A nanobody against the helical face of a Gluconobacter histidine kinase domain

An aspartate stood out at this site, a negative charge set between leucines and an isoleucine on an exposed helix. It belonged to the target, a Gluconobacter protein containing a signal transduction histidine kinase dimerisation/phosphoacceptor domain. The binder was a nanobody of 116 residues.

Target sequence: MPESSNSSPSVSATAPARRRSQDSGTFRHDLRNALAPALLCADILSTHSDEAVQQNAQTIIDALENALKLLKNSTSSR

Starting nanobody: QVQLQESGGGLVQAGGSLRLSCVASGRNFSLDSTVWFRQAPGKERKFVAAIYDVLILYAESVKGRFTISRDNAKNTVHLQMNSLKPEDTAVYYCHSRQLEDIKRYWGKGTQVTVSS

Backbone model:
Amino acid sequence: MPESSNSSPSVSATAPARRRSQDSGTFRHDLRNALAPALLCADILSTHSDEAVQQNAQTIIDALENALKLLKNSTSSR
Amino acid sequence: QVQLQESGGGLVQAGGSLRLSCVASGRNFSLDSTVWFRQAPGKERKFVAAIYDVLILYAESVKGRFTISRDNAKNTVHLQMNSLKPEDTAVYYCHSRQLEDIKRYWGKGTQVTVSS
């Protein structure tokens, strides 16, 4: 299912978009910092007295750790 | 090996003050994301205070009495505990995450005992 119109003219871009390790490093840093407070809160919740809250917190921790691993691997494997 | 080391615990009378410190041993270890927990005998470990960058959180039971802070120059996190009560008696643990290696690190704990 196309979501955009086919109104794009055939006009060539004069310069390709840049992909730099500098941009990749800034993105990694910013994304890691964005995820960090969520992981902090999940670590806190993992010691909650309610067992259901503890289990949910652990699921969140696992998901966030996996996201951080993907981030680490995607930038270092190039 | 990286280890967290707590210090500053001890025996104090109710109403007194203690200052806990958490120092990381190891090169390039960050305390940017640090949480203090405590565990009283026979009870589960409970959250006390946390710091990440400018974000600071406190358990309701310690708000206004405890202050968490970070000394970036010394890579040390402190927990200033004022107006201590017997219910604050516990082993206090420093917890930190290294976001680059994604691992959790715990100290061995420091005992705080508040006598009435």

All structures and binding effects here were computed rather than measured, and may be mistaken. Numbering runs sequentially along each chain, with no antibody scheme, and every mutation was in the nanobody.

At the start, R97 and R104 in the nanobody's CDR3 formed salt bridges with that aspartate, target D43. Elsewhere, CDR2 lay over target N33, P37 and L40, framework phenylalanines met target I44, and I102 in CDR3 rested against target E65, L68 and K69.

Step 1. With A50M+R97M+I102M, predicted affinity decreased, and the starting design was kept. In CDR3, M97 retained a contact with target L39 but, lacking a charge, gave up arginine's salt bridges to target D43 and E65. M102 shifted from target E65 and K69 toward R32, while M50 in CDR2 left target L40 for P37, C41 and I44. The lost charge pairing was a plausible cost, although R104 picked up target E65.

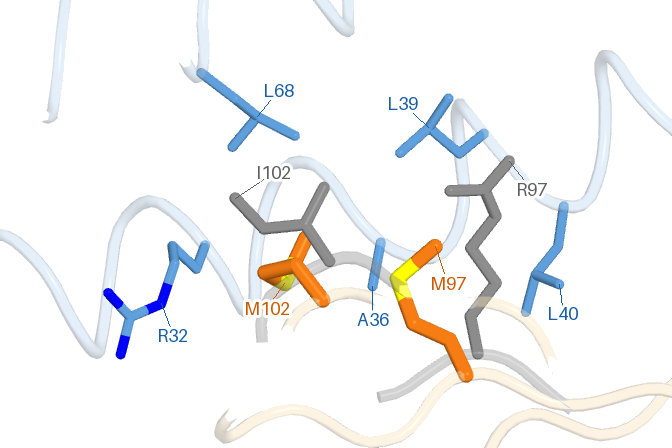
R97M and I102M near target R32, L39 and L68, with the old binder laid onto the new pose, old side chains gray, new ones orange and target residues blue. Dashes in these pictures mark polar contacts in a single prediction; only those that persist from model to model count as bonds in the text.

Step 2. Y52W+D53K+D101E came out ahead in the prediction and became the best design so far. In CDR2, W52 traded tyrosine's hydrogen bond to target N33 for packing across N33, A36 and P37, a shallow surface suited to a broad ring. K53 only grazed target N33. In CDR3, E101, one methylene longer than aspartate, formed a salt bridge with target K72. Either the ring or the added reach could have helped.

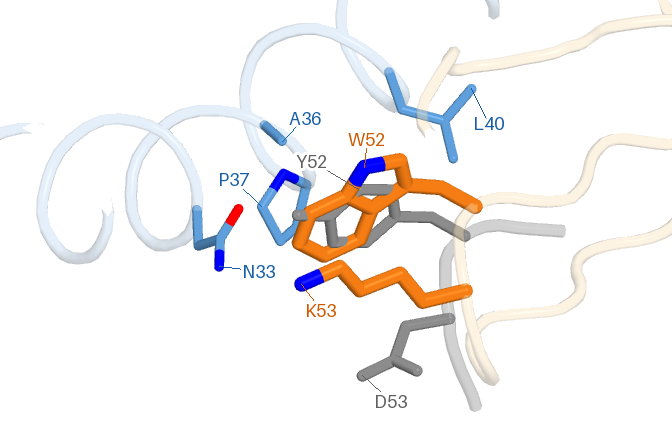
Y52W and D53K beside target N33, A36 and P37.

Step 3. H95R+R97W+E101R fell far behind in the prediction and was dropped. R95 in CDR3 gained a salt bridge to target D43, but W97 could only lean against target L39 and E65, without arginine's charge pairing. R101 turned a partner of target K72 into a like charge that scarcely met it. The new bridge apparently could not offset the rest.

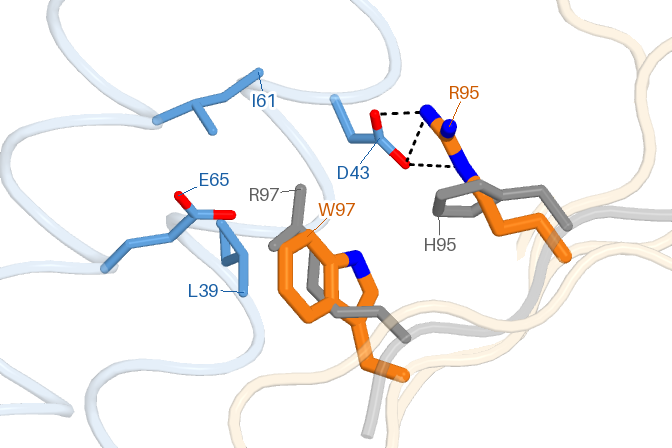
R97W and H95R with target L39, D43 and E65.

Step 4. Predicted affinity decreased sharply with K53P+L99W+E101D, which was set aside. W99 in CDR3 extended leucine's contacts with target R32 and A36 to L39 and L68, yet the shorter D101 lost the bridge to target K72. P53 made no lasting contact, and nearby W52 and L55 slipped off target N33 and P37, respectively. Proline may have distorted CDR2.

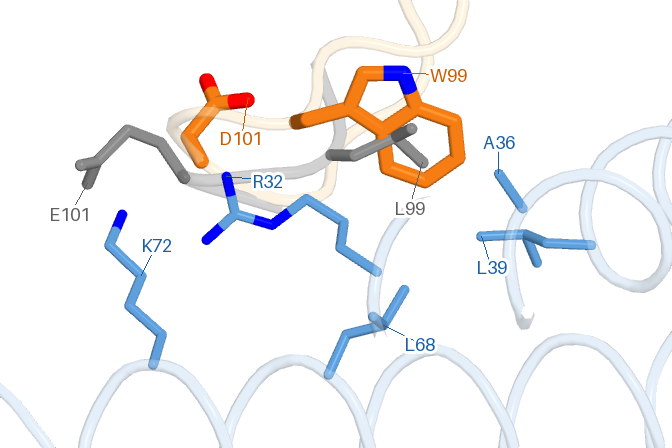
L99W and E101D among target R32, A36, L39, L68 and K72.

Step 5. S33I+I102V+R104T increased predicted affinity and was carried forward. In CDR1, a serine that hardly reached target L40 became an isoleucine nestled against target A36, L39 and L40, a good chemical match for that nonpolar patch. V102 kept target E65, L68 and K69 but released K72, and T104 gave up the salt bridge to target D43. The added hydrophobic contact was the likeliest benefit, though it was not tested alone.

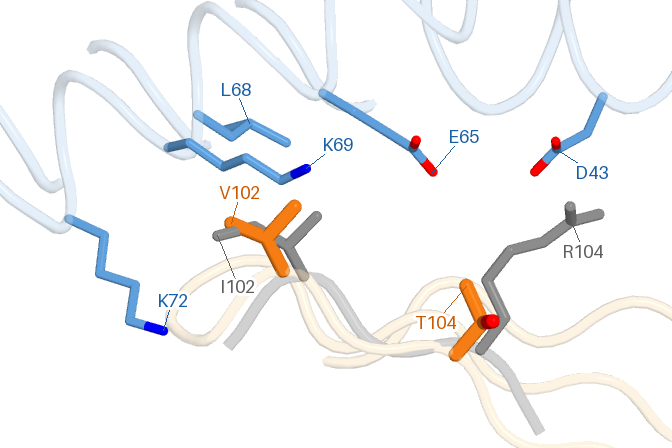
I102V and R104T with target D43, E65, L68, K69 and K72.

Step 6. I33T+A50V+L99V came out behind in the prediction and was not kept. The smaller, more polar T33 held target L40 but lost A36 and L39. V50 met target L40 just as alanine had, and V99 settled against target R32 and L68, which leucine had only brushed. L55 and L57 in CDR2 also lost contacts, with target P37 and L40 respectively, suggesting thinner coverage of the nonpolar face.

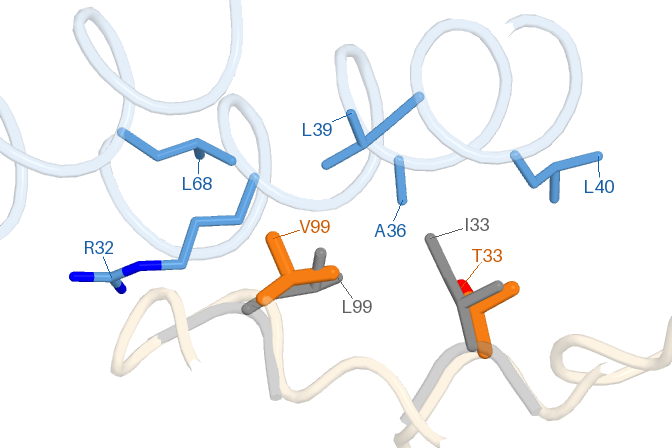
L99V and I33T near target R32, A36, L39, L40 and L68.

Step 7. A large decrease in predicted affinity followed I33V+L55D+V102E, and the mutations were discarded. V33 fell short of target L39, and D55 abandoned leucine's contact with target P37, whose ring offers a carboxylate no partner. E102 still lay against target L68 and K69 but brought its negative charge close to target E65. Repulsion and lost nonpolar contact probably both contributed.

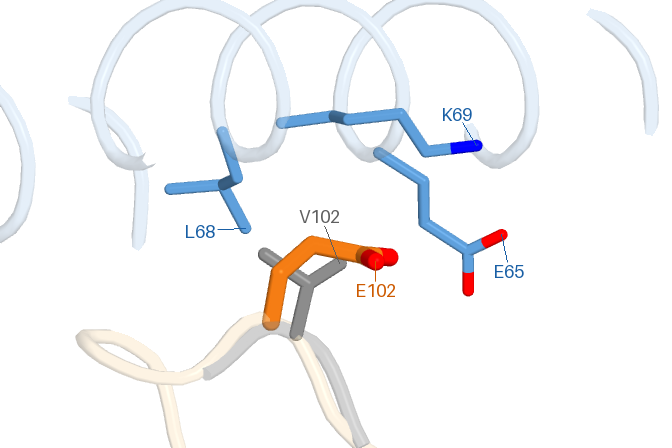
V102E beside target E65, L68 and K69.

Step 8. A50Y+I51M+E100Q finished well behind in the prediction, so the best design so far stood. Y50 spread from target L40 onto D43 and I44, M51 lost a faint contact with L40, and Q100 stayed against target R32 without its charge. L55 left target P37, and framework K46 lost its hydrogen bond to the backbone of target T47. The bulky tyrosine may have propped the surfaces apart.

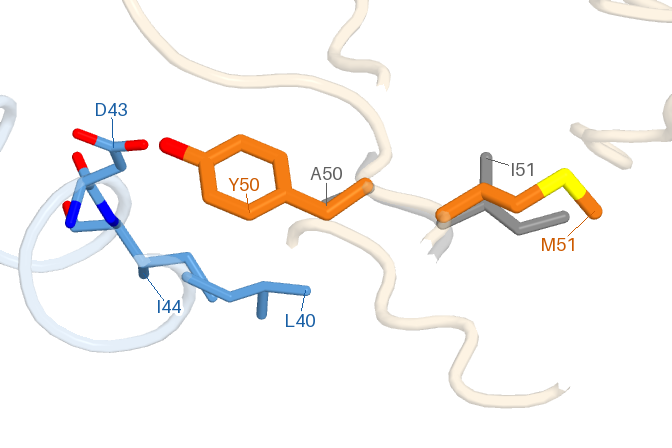
A50Y and I51M with target L40, D43 and I44.

Step 9. For I33F+R97S+V102M, predicted affinity decreased steeply, and the variant was rejected. No reliable binding arrangement emerged, so its contacts could not be read. Serine could not be expected to replace arginine's bridges to target D43 and E65, and phenylalanine might have crowded target A36, L39 and L40. Whether M102 kept valine's place beside target L68 was unknown.

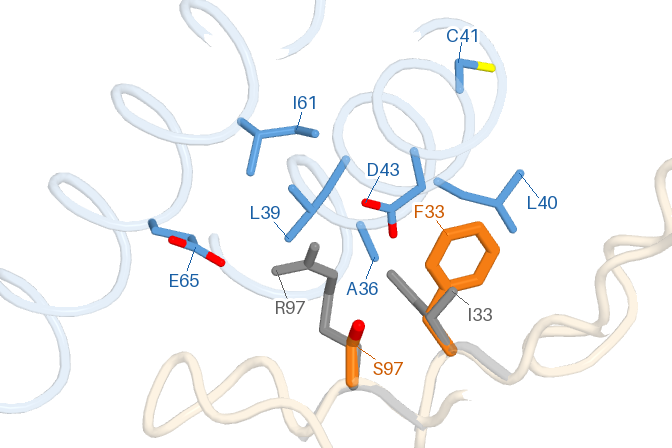
I33F and R97S near target L39, L40, D43 and E65, with the variant laid onto the earlier design's pose.

Step 10. The prediction put V35I+L57R+Q98D ahead, making it the best design so far. I35 in CDR1 reached target D43, where valine had made no lasting contact. R57 in CDR2 lay along target L40 and I44 as leucine had, presumably using its hydrocarbon stem. D98 in CDR3, like the glutamine before it, stayed clear of the target, while L99 settled against target R32. These modest changes did not clearly explain the gain.

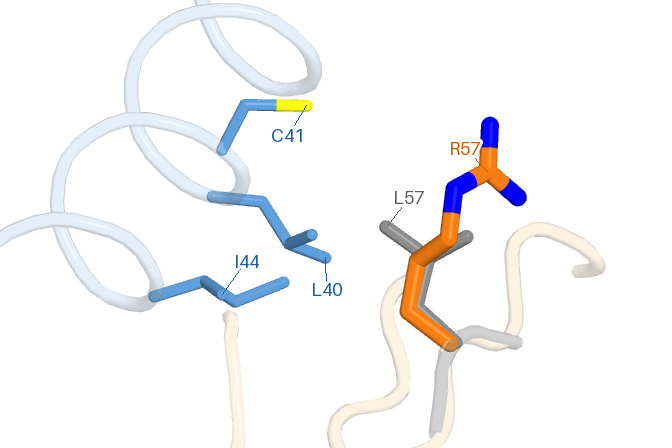
L57R beside target L40, C41 and I44.

Step 11. L31D+I33P+T104R left predicted affinity about the same and was not adopted. Position 31 in CDR1 made no lasting contact in either form. P33 kept target L40 but lost A36 and L39, while R104 restored a salt bridge to target D43. Loss and gain may have cancelled, or neither may have mattered much.

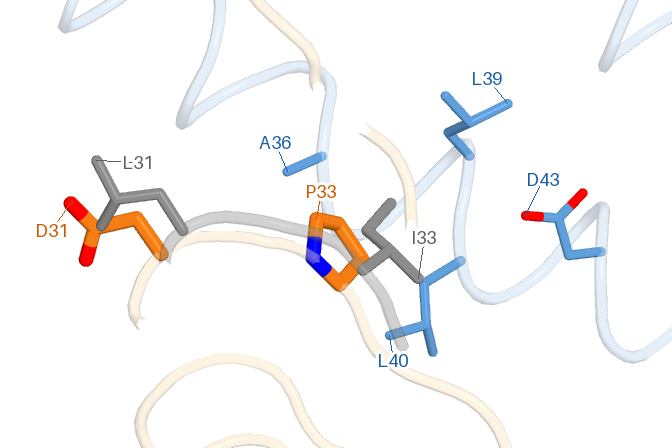
I33P and L31D with target A36, L39, L40 and D43.

Step 12. N28P+S30E+I35V came out level in the prediction, and the best design so far remained. CDR1 positions 28 and 30 were off the interface before and after. V35 only skimmed target D43, against which R97 now packed as well as pairing its charge. Isoleucine's extra carbon therefore seemed dispensable.

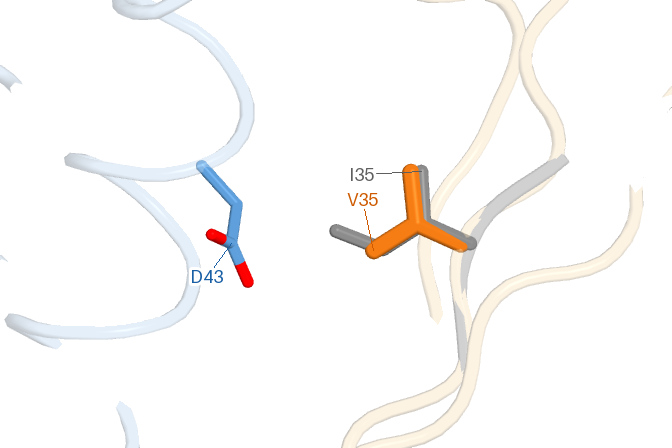
I35V beside target D43.

Step 13. Predicted affinity decreased with L55W+E100W+V102Y, which was dropped. W55 kept target P37 but lost L40, W100 met target R32 as glutamate had, and Y102 exchanged target E65 for K72. R57 also left target L40, and K46 lost its hydrogen bond to target T47. The large rings seemed to disturb the fit more than extend it.

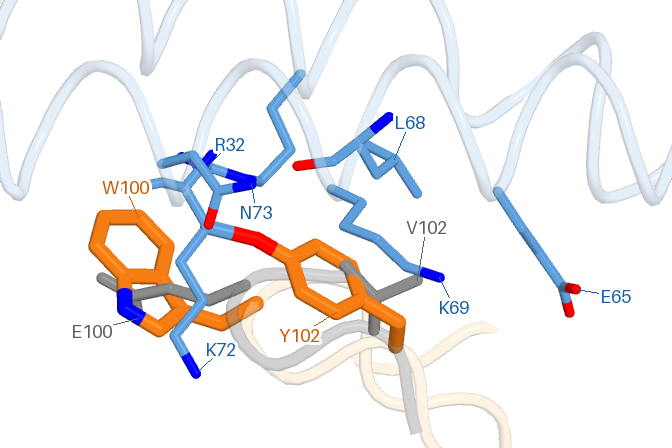
V102Y and E100W among target R32, E65, L68, K69 and K72.

Step 14. I35L+R57Q+E100D made little difference to predicted affinity and was not retained. L35 preserved the contact with target D43, and Q57 those with target L40 and I44, suggesting that position 57 did not need a charge. D100 added a salt bridge to its contact with target R32, without a net benefit.

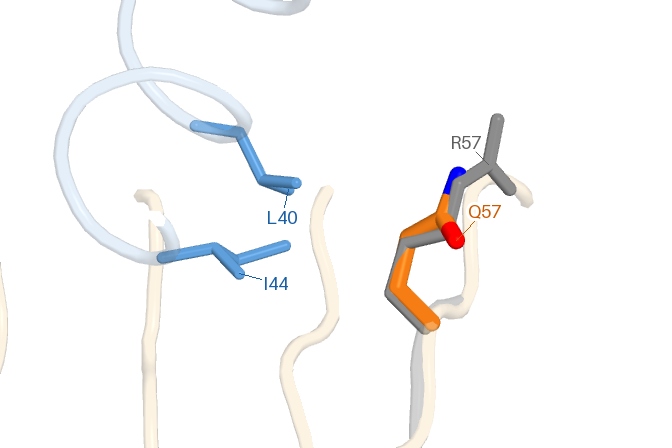
R57Q against target L40 and I44.

Step 15. With N28T+F29I+I35V, the prediction was essentially unchanged, as was the best design so far. Neither the old nor the new residues at 28 and 29 engaged the target steadily, and V35 again loosened the contact with target D43. This stretch of CDR1 appeared tolerant.

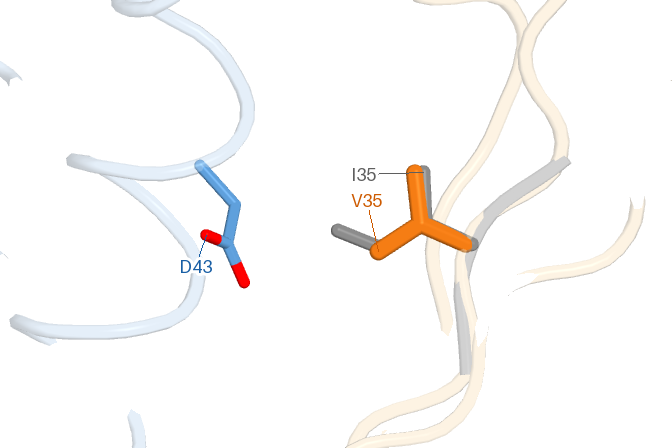
I35V next to target D43.

Step 16. I33M+R97K+L99V came out behind in the prediction and was set aside. K97 preserved arginine's contact with target L39 and its bridges to D43 and E65, and V99 still met target R32. M33 lost target A36, while I35 replaced R57 at target L40. The contacts explained little, although lysine offers fewer hydrogen-bond donors than arginine and methionine is more flexible than isoleucine.

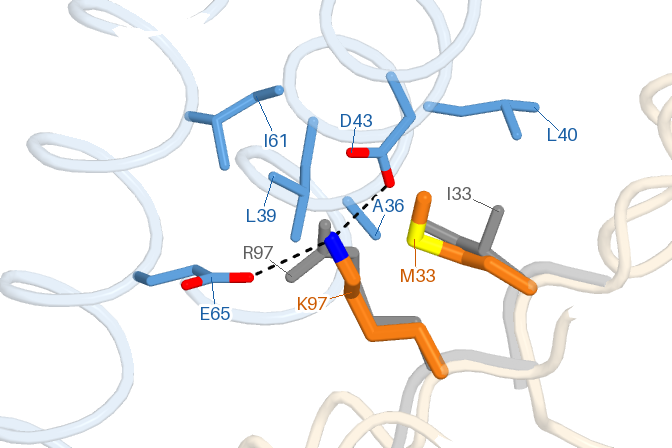
R97K and I33M with target A36, L39, L40, D43 and E65.

Step 17. W52S+L55K+L99I decreased predicted affinity and was discarded. S52 gave up the ring's coverage of target N33, A36 and P37 for a glancing contact with L40. K55 kept target P37 but lost L40, and I99 met target R32 as leucine had. K46 again lost its hydrogen bond to target T47. Reduced nonpolar coverage by CDR2 was the likeliest cause.

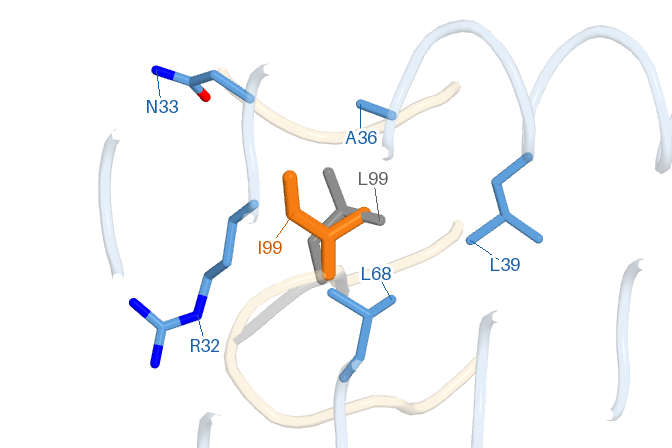
L99I near target R32, A36, L39 and L68.

Step 18. The prediction placed L55I+R97N+V102I behind, and it was not kept. N97 hydrogen-bonded to target D43 but lost the salt bridges and the contact with target L39. I55 lost target L40, whereas I102 added target K72. A short, neutral amide was probably a poor substitute for arginine between these acids.

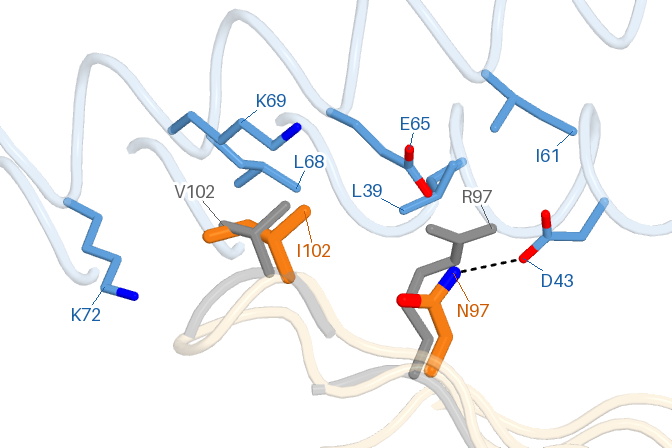
V102I and R97N with target L39, D43, E65, L68 and K72.

Step 19. Predicted affinity held steady with F29I+L31N+I35V, which was not adopted. Positions 29 and 31 remained without lasting target contacts, and V35 once more made only light contact with target D43, apparently at little cost.

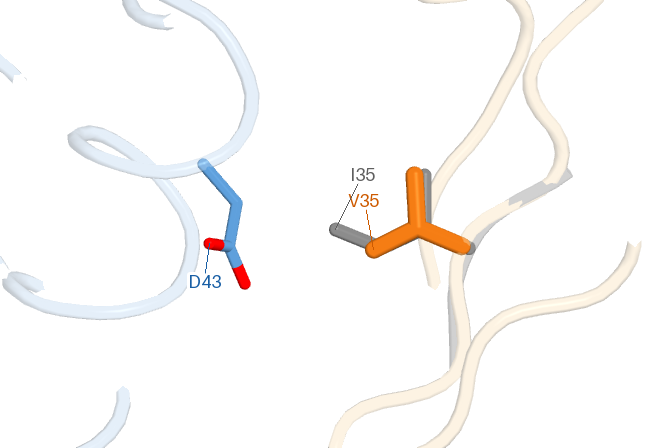
I35V alongside target D43.

The best design overall was that of step 10, carrying S33I+V35I+Y52W+D53K+L57R+Q98D+D101E+I102V+R104T. It came out far ahead of the starting nanobody in the prediction, with a confidently modelled interface.

Final nanobody: QVQLQESGGGLVQAGGSLRLSCVASGRNFSLDITIWFRQAPGKERKFVAAIWKVLIRYAESVKGRFTISRDNAKNTVHLQMNSLKPEDTAVYYCHSRDLEEVKTYWGKGTQVTVSS

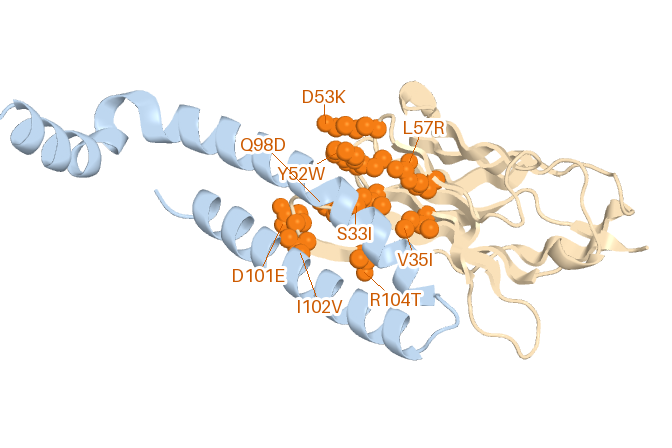
The final complex, with the target pale blue, the binder pale orange and side chains that differ from the start as orange spheres.

The predictions favored a binder that covered the target's nonpolar helical face and paired with the charges beside it, though grouped mutations left each preference an inference. Nonpolar coverage came from I33 against target A36, L39 and L40, W52 over target N33, A36 and P37, and L55 and a small A50 at target L40. Framework F37, K46 and F47 held the region around target I44 and T47. In CDR3, the predictions favored arginine at 97 for target D43 and E65, glutamate at 101 for target K72, leucine at 99 beside target R32, and a compact valine at 102 against target L68.

Positions 28 to 31 tolerated change, 35 accepted valine, isoleucine or leucine, and 57 accepted glutamine in place of arginine. The predictions disfavored variants that replaced R97, shortened or reversed the charge at 101, put acids at 55 or 102, or placed bulky rings at 33, 50, 55, 99 or 102. Added contacts often came with losses nearby, and were no guarantee of higher predicted affinity.